# Side-chain replacements in a minibinder against an Acb2/Tad1 hairpin domain protein

The starting design was a three-helix minibinder of 91 residues, modelled against an Acb2/Tad1 hairpin domain-containing protein.

Target sequence: MQFPVFNTEMRIPEMTYHDPNSSADIEHRFAFHPATTEEKRAEHGSVRAACKELAHKFDRDLPPGREKSLAVTKLEEAMFWGNAAIARARD

Starting binder: SREEALEKLNEALDEFFEKLRKIFEGFGVPEPDFEFVRRILEGIRKVFRIVAENDDKSPEEIDELIDKEEEEFKEKLEEYFKKMEEEEEES

This is the structural model for those sequences.
């Protein structure tokens, strides 16, 4: 068989490793789930809100160009690190 | 002027950092965990300091200085992360 159905579907059994259970597990692990209380969710929102406010300030006050783009990118990184630190601080 | 813009930027970053510090203290986030945020904000300051202090240089020369600063920033942040992991294992 020059183009076997298995070769078209072969990536599904061996070349792709996901299945309905693993896909659901991935969605669960990367969804907005508080293992945490709503308090932790609110604090992550506060960090995001503060970062977004400053990003708009950069957008208004800084000339377009590489420097502004770097500043916004670094600010987004600070948001991710801040949210990660809050998540680690609560079980 | 560039000096006025830099001062305005630094004031905005200082205010932002203090907002995040209060959020982190309310959550009991340890100082080393949020230190990444402080270092990222310092990276923003350095980019704009390079622009302000090198107004006599071509855009290409300024881009080279920013490239160098970005490499050093990433190396120092990675070194700090590894240092923090080693101290965690010793604690």

The binder lay against a largely helical surface. Its first helix placed F16 against target A50, C51, L54 and L75, and F24 against target G82 and I86. The second brought F36, V37 and I40 to target W81, and the third formed salt bridges with target R66 and K74.

Nothing here was measured: all structures and outcomes came from computation. Each trial was compared with the best design up to that point, called the template.

## Trial 1: L9F

The L9F variant was predicted to be about as able to bind as the starting design. In the binder's first helix, leucine and phenylalanine both rested against target F58. The larger ring found no new partner, and the template stayed as it was.

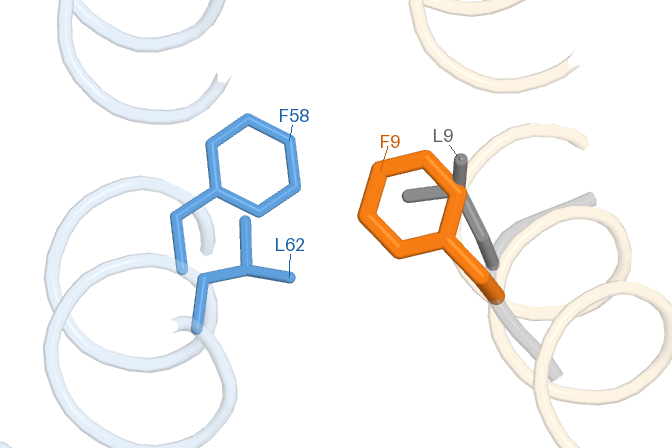
L9F near target F58 and L62, with the old binder laid onto the new pose, the old side chain gray, the new one orange and target residues blue. The close-ups each come from a single predicted structure, whose polar contacts are dashed; only those that persist from model to model count as bonds in the text.

## Trial 2: F16W+I23M+F73W

Swapping in F16W+I23M+F73W gave a weaker predicted binder. Binder W16 kept the phenylalanine's partners and added target A78, while M23 kept target S46 but lost V47. W73, in the third helix, only grazed the target. Binder L20 and F24 also lost contact with target V47 and I86, respectively. Added bulk may have unsettled the first helix, but no single replacement could be blamed.

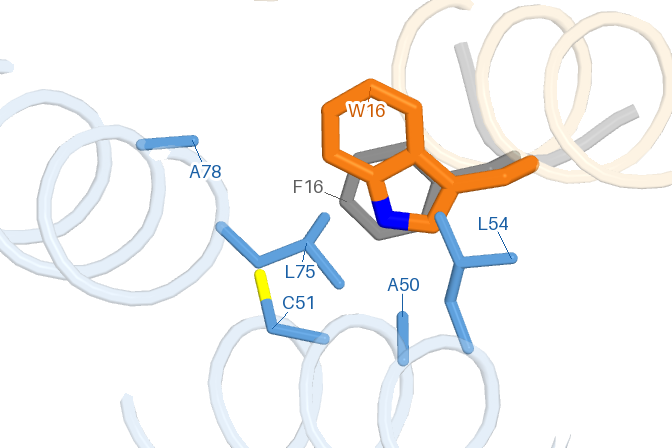
F16W with target A50, C51, L54, L75 and A78.

## Trial 3: F24Y

Against the template, F24Y placed lower for predicted binding. Binder Y24 still met target G82 and I86, so its contacts did not explain the drop. One plausible reading is that this nonpolar patch suited a plain ring better than one carrying a hydroxyl, which is costly to bury without a hydrogen bond.

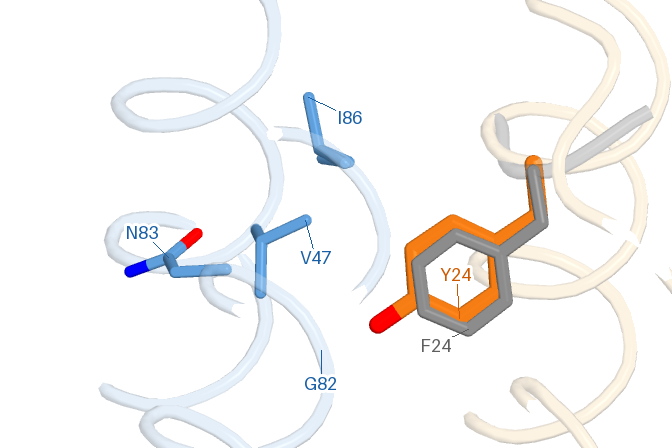
F24Y with target V47, G82, N83 and I86.

## Trial 4: V47I

V47I was predicted to bind better than the template. In the binder's second helix, valine had reached only target E67, whereas isoleucine also reached target L70 and K74. The extra carbon probably filled space beside the leucine and the lysine's hydrocarbon stem, although contacts along the binder's first helix shifted too. This variant became the template.

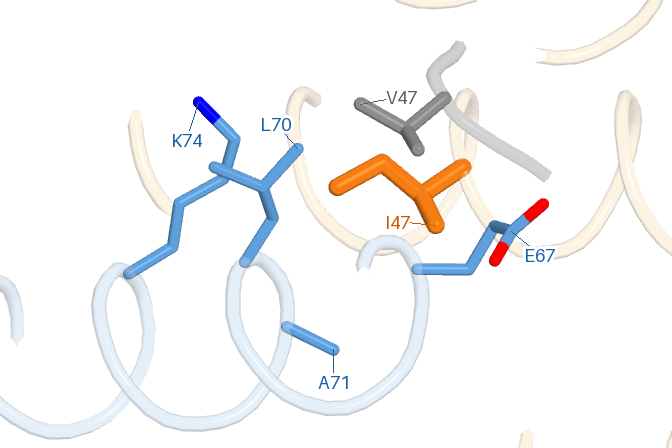
V47I with target E67, L70, A71 and K74.

## Trial 5: G43Y

For G43Y, the prediction was a large loss of affinity. Binder G43, in the second helix, had only brushed target K74, and tyrosine now pressed against it. Meanwhile, binder L9 lost target K57 and D61, and binder K19 lost its hydrogen bond to target S46. The ring may have needed more room than was available, displacing the binder.

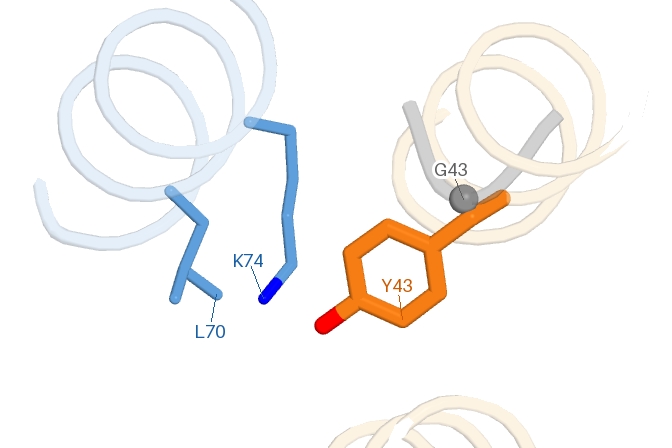
G43Y near target L70 and K74, with the old binder laid onto the new pose.

## Trial 6: R2Y+A12V+F27M

R2Y+A12V+F27M came out worse than the template in the modelling. Binder position 2 had no stable contact either way, and V12 remained at the margin of target L54 and K57. At the end of the first helix, M27 kept target E43 and I86 but lost the phenylalanine's contacts with E39 and K40. That reduced coverage was one possible cause, but the replacements were not separated.

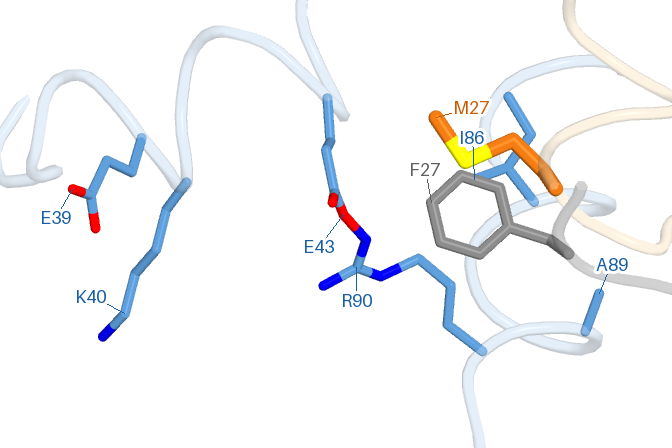
F27M with target E39, K40, E43, I86, A89 and R90.

## Trial 7: F16A

The F16A variant was expected to be less able to bind the target. Binder F16 had covered target A50, C51 and L54, while alanine reached only L54. Removing the ring probably left a hydrophobic patch underfilled, and new salt bridges from binder E15 and K19 did not make up for it.

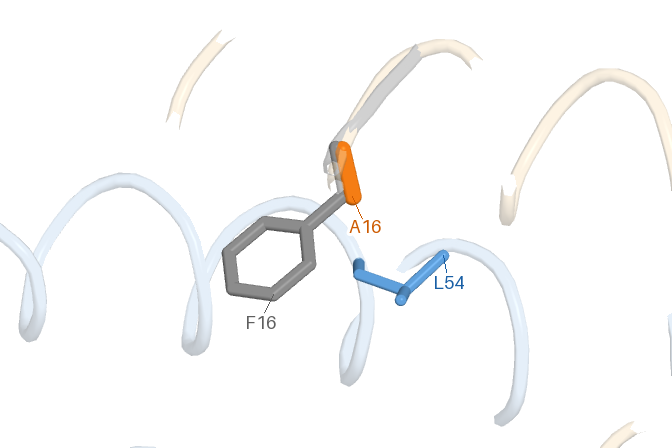
F16A near target L54, with the old binder laid onto the new pose.

## Trial 8: I23R

Swapping in I23R left predicted binding about equal. Binder I23 had lain against target E43 and I86. Arginine gave up I86 but formed a salt bridge with target E43 and a hydrogen bond to target S46. Polar contacts apparently could stand in for nonpolar ones here, but the template kept isoleucine.

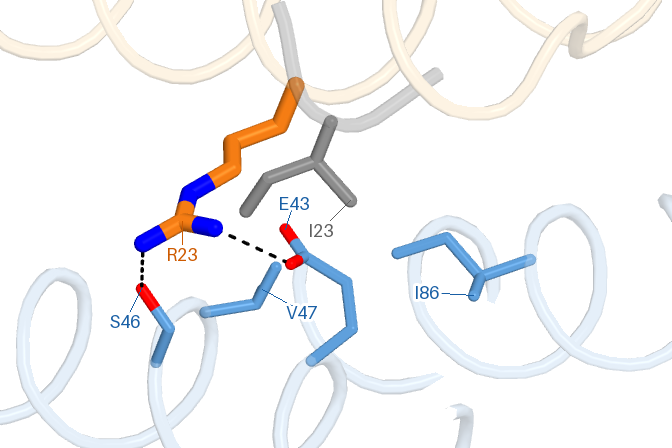
I23R with target E43, S46, V47 and I86.

## Trial 9: V37I

Compared with the template, V37I was level for predicted binding. Valine in the binder's second helix had contacted target A78 and W81, and isoleucine retained only A78. The site seemed to accept either branched hydrophobic side chain, and valine stayed.

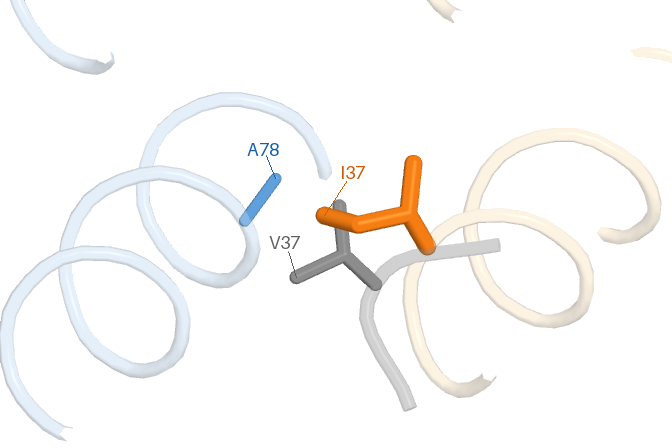
V37I near target A78, with the old binder laid onto the new pose.

## Trial 10: I62Y

I62Y was predicted to bind much like the template. In the third helix, tyrosine turned a glancing contact with target E67 into a firmer one, but neighbouring binder D63 lost its backbone hydrogen bond to target R66. The effects may have offset each other, and the replacement was not kept.

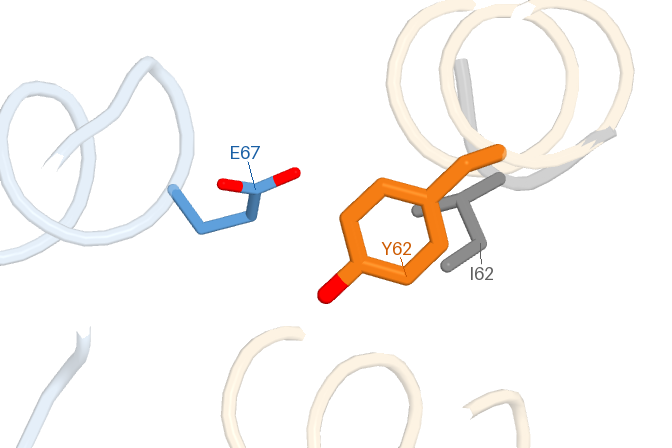
I62Y near target E67, with the old binder laid onto the new pose.

## Trial 11: L13I+F16L+F81M

For L13I+F16L+F81M, the computed affinity was essentially unchanged. Binder I13 met target F58, where leucine had only skimmed target L54. Binder L16 preserved the contacts with target A50, C51 and L54, and M81 stayed against target W81. Alongside F16A, this suggested that position 16 needed hydrophobic bulk more than aromaticity, though the other replacements could have masked a cost. None was retained.

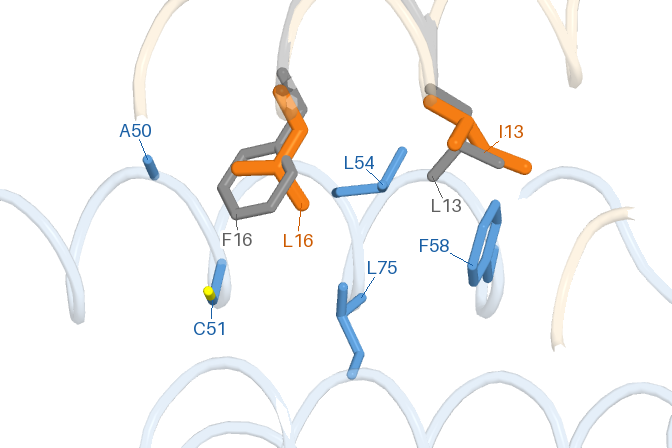
F16L and L13I near target A50, C51, L54, F58 and L75, with the old binder laid onto the new pose.

## Trial 12: F24K

F24K came out below the template for predicted binding. Binder F24 had covered target G82, A85 and I86, whereas lysine made no lasting contact. Together with F24Y, this pointed to a patch that preferred a wholly nonpolar partner to either a hydroxyl or a charge.

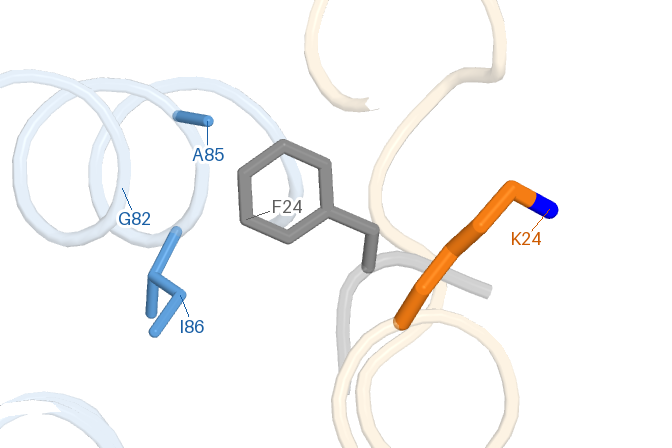
F24K with target G82, A85 and I86.

## Trial 13: V29P+F36Q+D63L

The V29P+F36Q+D63L variant was predicted to be far less able to bind, and it could not be placed reliably on the target. In the template, binder V29 had met target A85 from a loop, F36 had leaned on target W81, and D63 had held target R66 through a salt bridge and a backbone hydrogen bond. Proline restricts a loop, glutamine replaces a ring with a polar group, and leucine cannot pair with a charge. Any of these could have contributed.

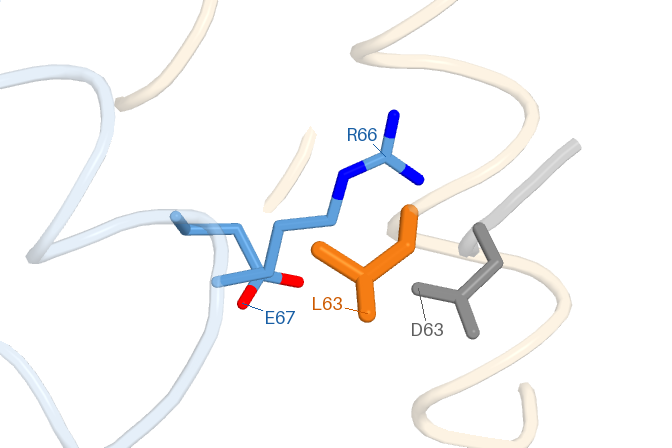
D63L near target R66 and E67, with the variant laid onto the earlier design's pose.

## Trial 14: E70M

Swapping in E70M made for a weaker predicted binder. Binder E70, in the third helix, had rested against target L70 and formed a salt bridge with target K74. Methionine lost both interactions and only brushed the lysine. A negative charge probably suited this spot better than added hydrophobicity.

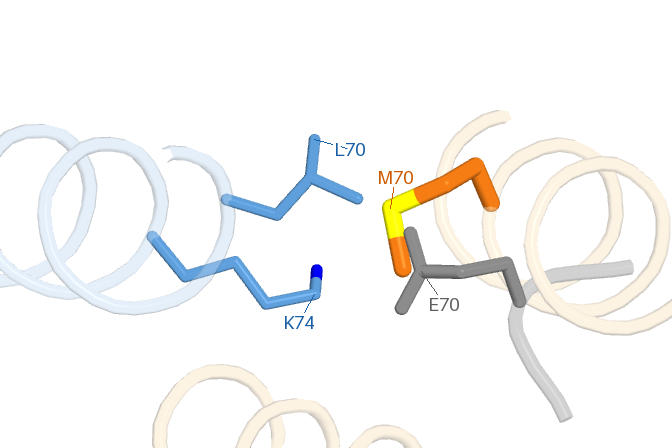
E70M with target L70 and K74.

## Trial 15: A12G

Set against the template, A12G placed higher for predicted binding. Both residues made only marginal contact with target L54 and K57, so the local contacts offered no explanation. Elsewhere, binder K8 gained target D61, L13 gained target F58 and K19 paired with target E53, while L9 lost target K57 and D61. Glycine usually costs helix stability, but removing the methyl may have let the first helix settle differently. A12G joined V47I in the template.

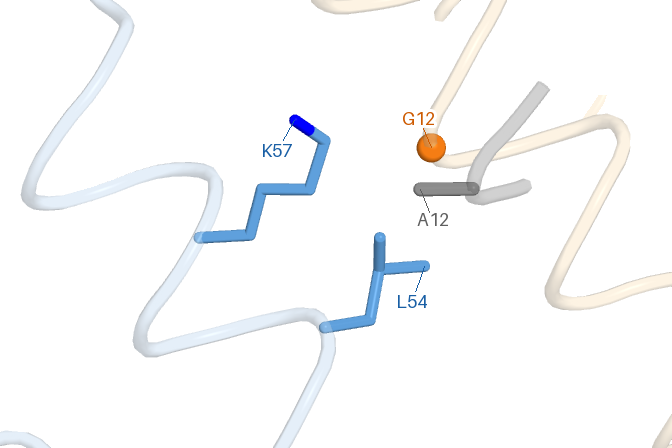
A12G with target L54 and K57.

## Trial 16: G12N+V37T+V51T

G12N+V37T+V51T was expected to bind worse than the template. Binder N12 reached target K57 and hydrogen-bonded to target D61, while T51 exchanged nonpolar contact with target E67 for a hydrogen bond. Binder T37 lost target W81 and only grazed A78 and G82, and binder L41 lost target L75 and A78. The new hydrogen bonds may not have repaid the lost hydrophobic contact, though individual effects were unresolved.

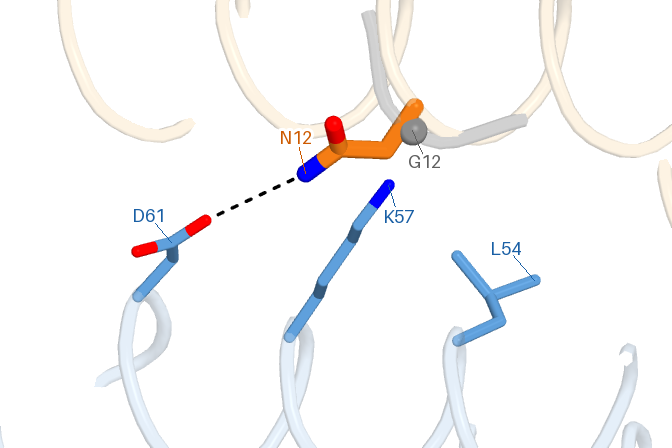
G12N with target L54, K57 and D61.

## Trial 17: K8R

For K8R, the prediction was no appreciable change in affinity. Binder K8 already lay against target D61, and arginine formed a salt bridge with it. However, binder K19 lost its bridge to target E53, so the gain may have been cancelled. The template kept lysine.

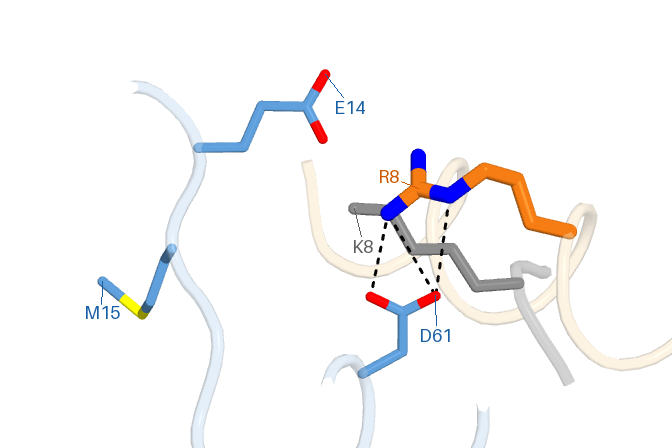
K8R with target E14, M15 and D61.

## Trial 18: L9V+D33W+V37I

L9V+D33W+V37I came out ahead of the template in predicted binding. Binder V9 kept target L62 but lost F58, and I37 kept target W81 but lost A78. In the second helix, D33 had contacted target A85 and formed a salt bridge with target R88. Tryptophan instead spread across target W81, A85 and R88, while binder E88 took up a bridge to that arginine.

A broad ring plausibly suited this surface of aromatic, methyl and arginine groups. V37I alone had been neutral on an earlier template, but D33W and L9V were never isolated, so the credit belonged to the set. All three were carried forward.

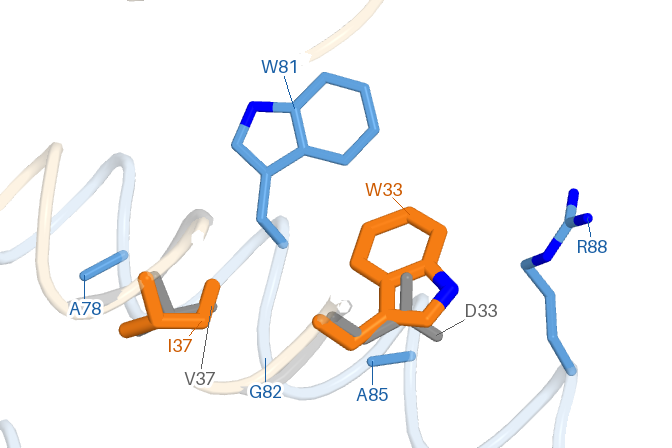
D33W and V37I with target A78, W81, G82, A85 and R88.

## Trial 19: F81L

The F81L variant was predicted to be about as able to bind as the template. In the binder's third helix, leucine met target W81 just as phenylalanine had, and as methionine had in trial 11. An aromatic ring seemed unnecessary here, and the template was left unchanged.

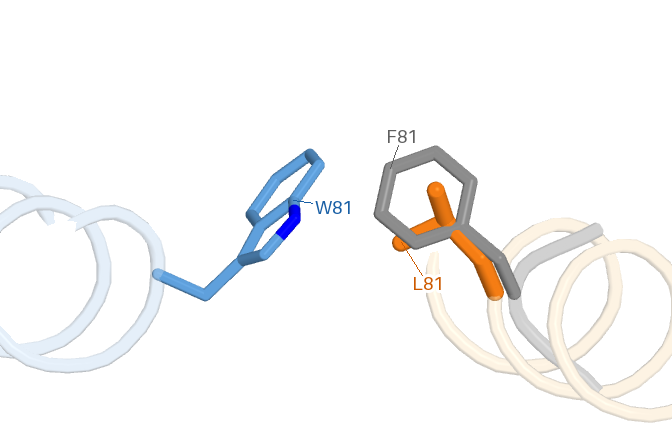
F81L with target W81.

## The final design and the target's preferences

The best design came from trial 18 and carried L9V+A12G+D33W+V37I+V47I. Its predicted binding was far better than that of the start, and its interface was modelled with confidence.

Final binder: SREEALEKVNEGLDEFFEKLRKIFEGFGVPEPWFEFIRRILEGIRKIFRIVAENDDKSPEEIDELIDKEEEEFKEKLEEYFKKMEEEEEES

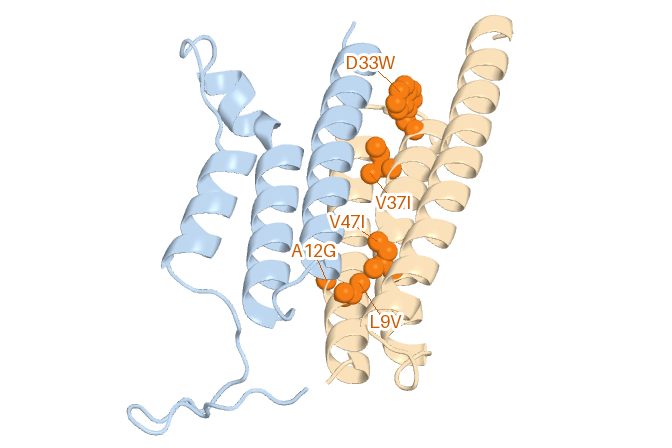
The whole final complex, with the target pale blue, the binder pale orange and side chains that differ from the start as orange spheres.

The predictions favored a hydrophobic centre. Binder position 16 needed a sizeable nonpolar side chain over target A50, C51 and L54, and position 24 did best with phenylalanine against target G82 and I86. Isoleucine was preferred to valine at binder position 47, beside target E67 and L70. Binder W33, F36, I37, I40 and F81 surrounded target W81, although the support for W33 came only from a combined trial.

Around that centre, the predictions favored keeping binder E70 opposite target K74. Binder D63 and D67 paired with target R66 in the final design, but neither was tested alone. Glycine was preferred at binder positions 12 and 43, while positions 8, 9, 23, 62 and 81 tolerated substitution without a predicted gain from any single replacement.

The predictions argued against tyrosine at binder position 43, alanine at 16, a hydroxyl or charge at 24, and loss of the acid at 70. They also disfavored V29P+F36Q+D63L and G12N+V37T+V51T as combinations. Extra bulk or an added polar bond was not enough in itself, and seemed worthwhile only where the existing hydrophobic fit survived.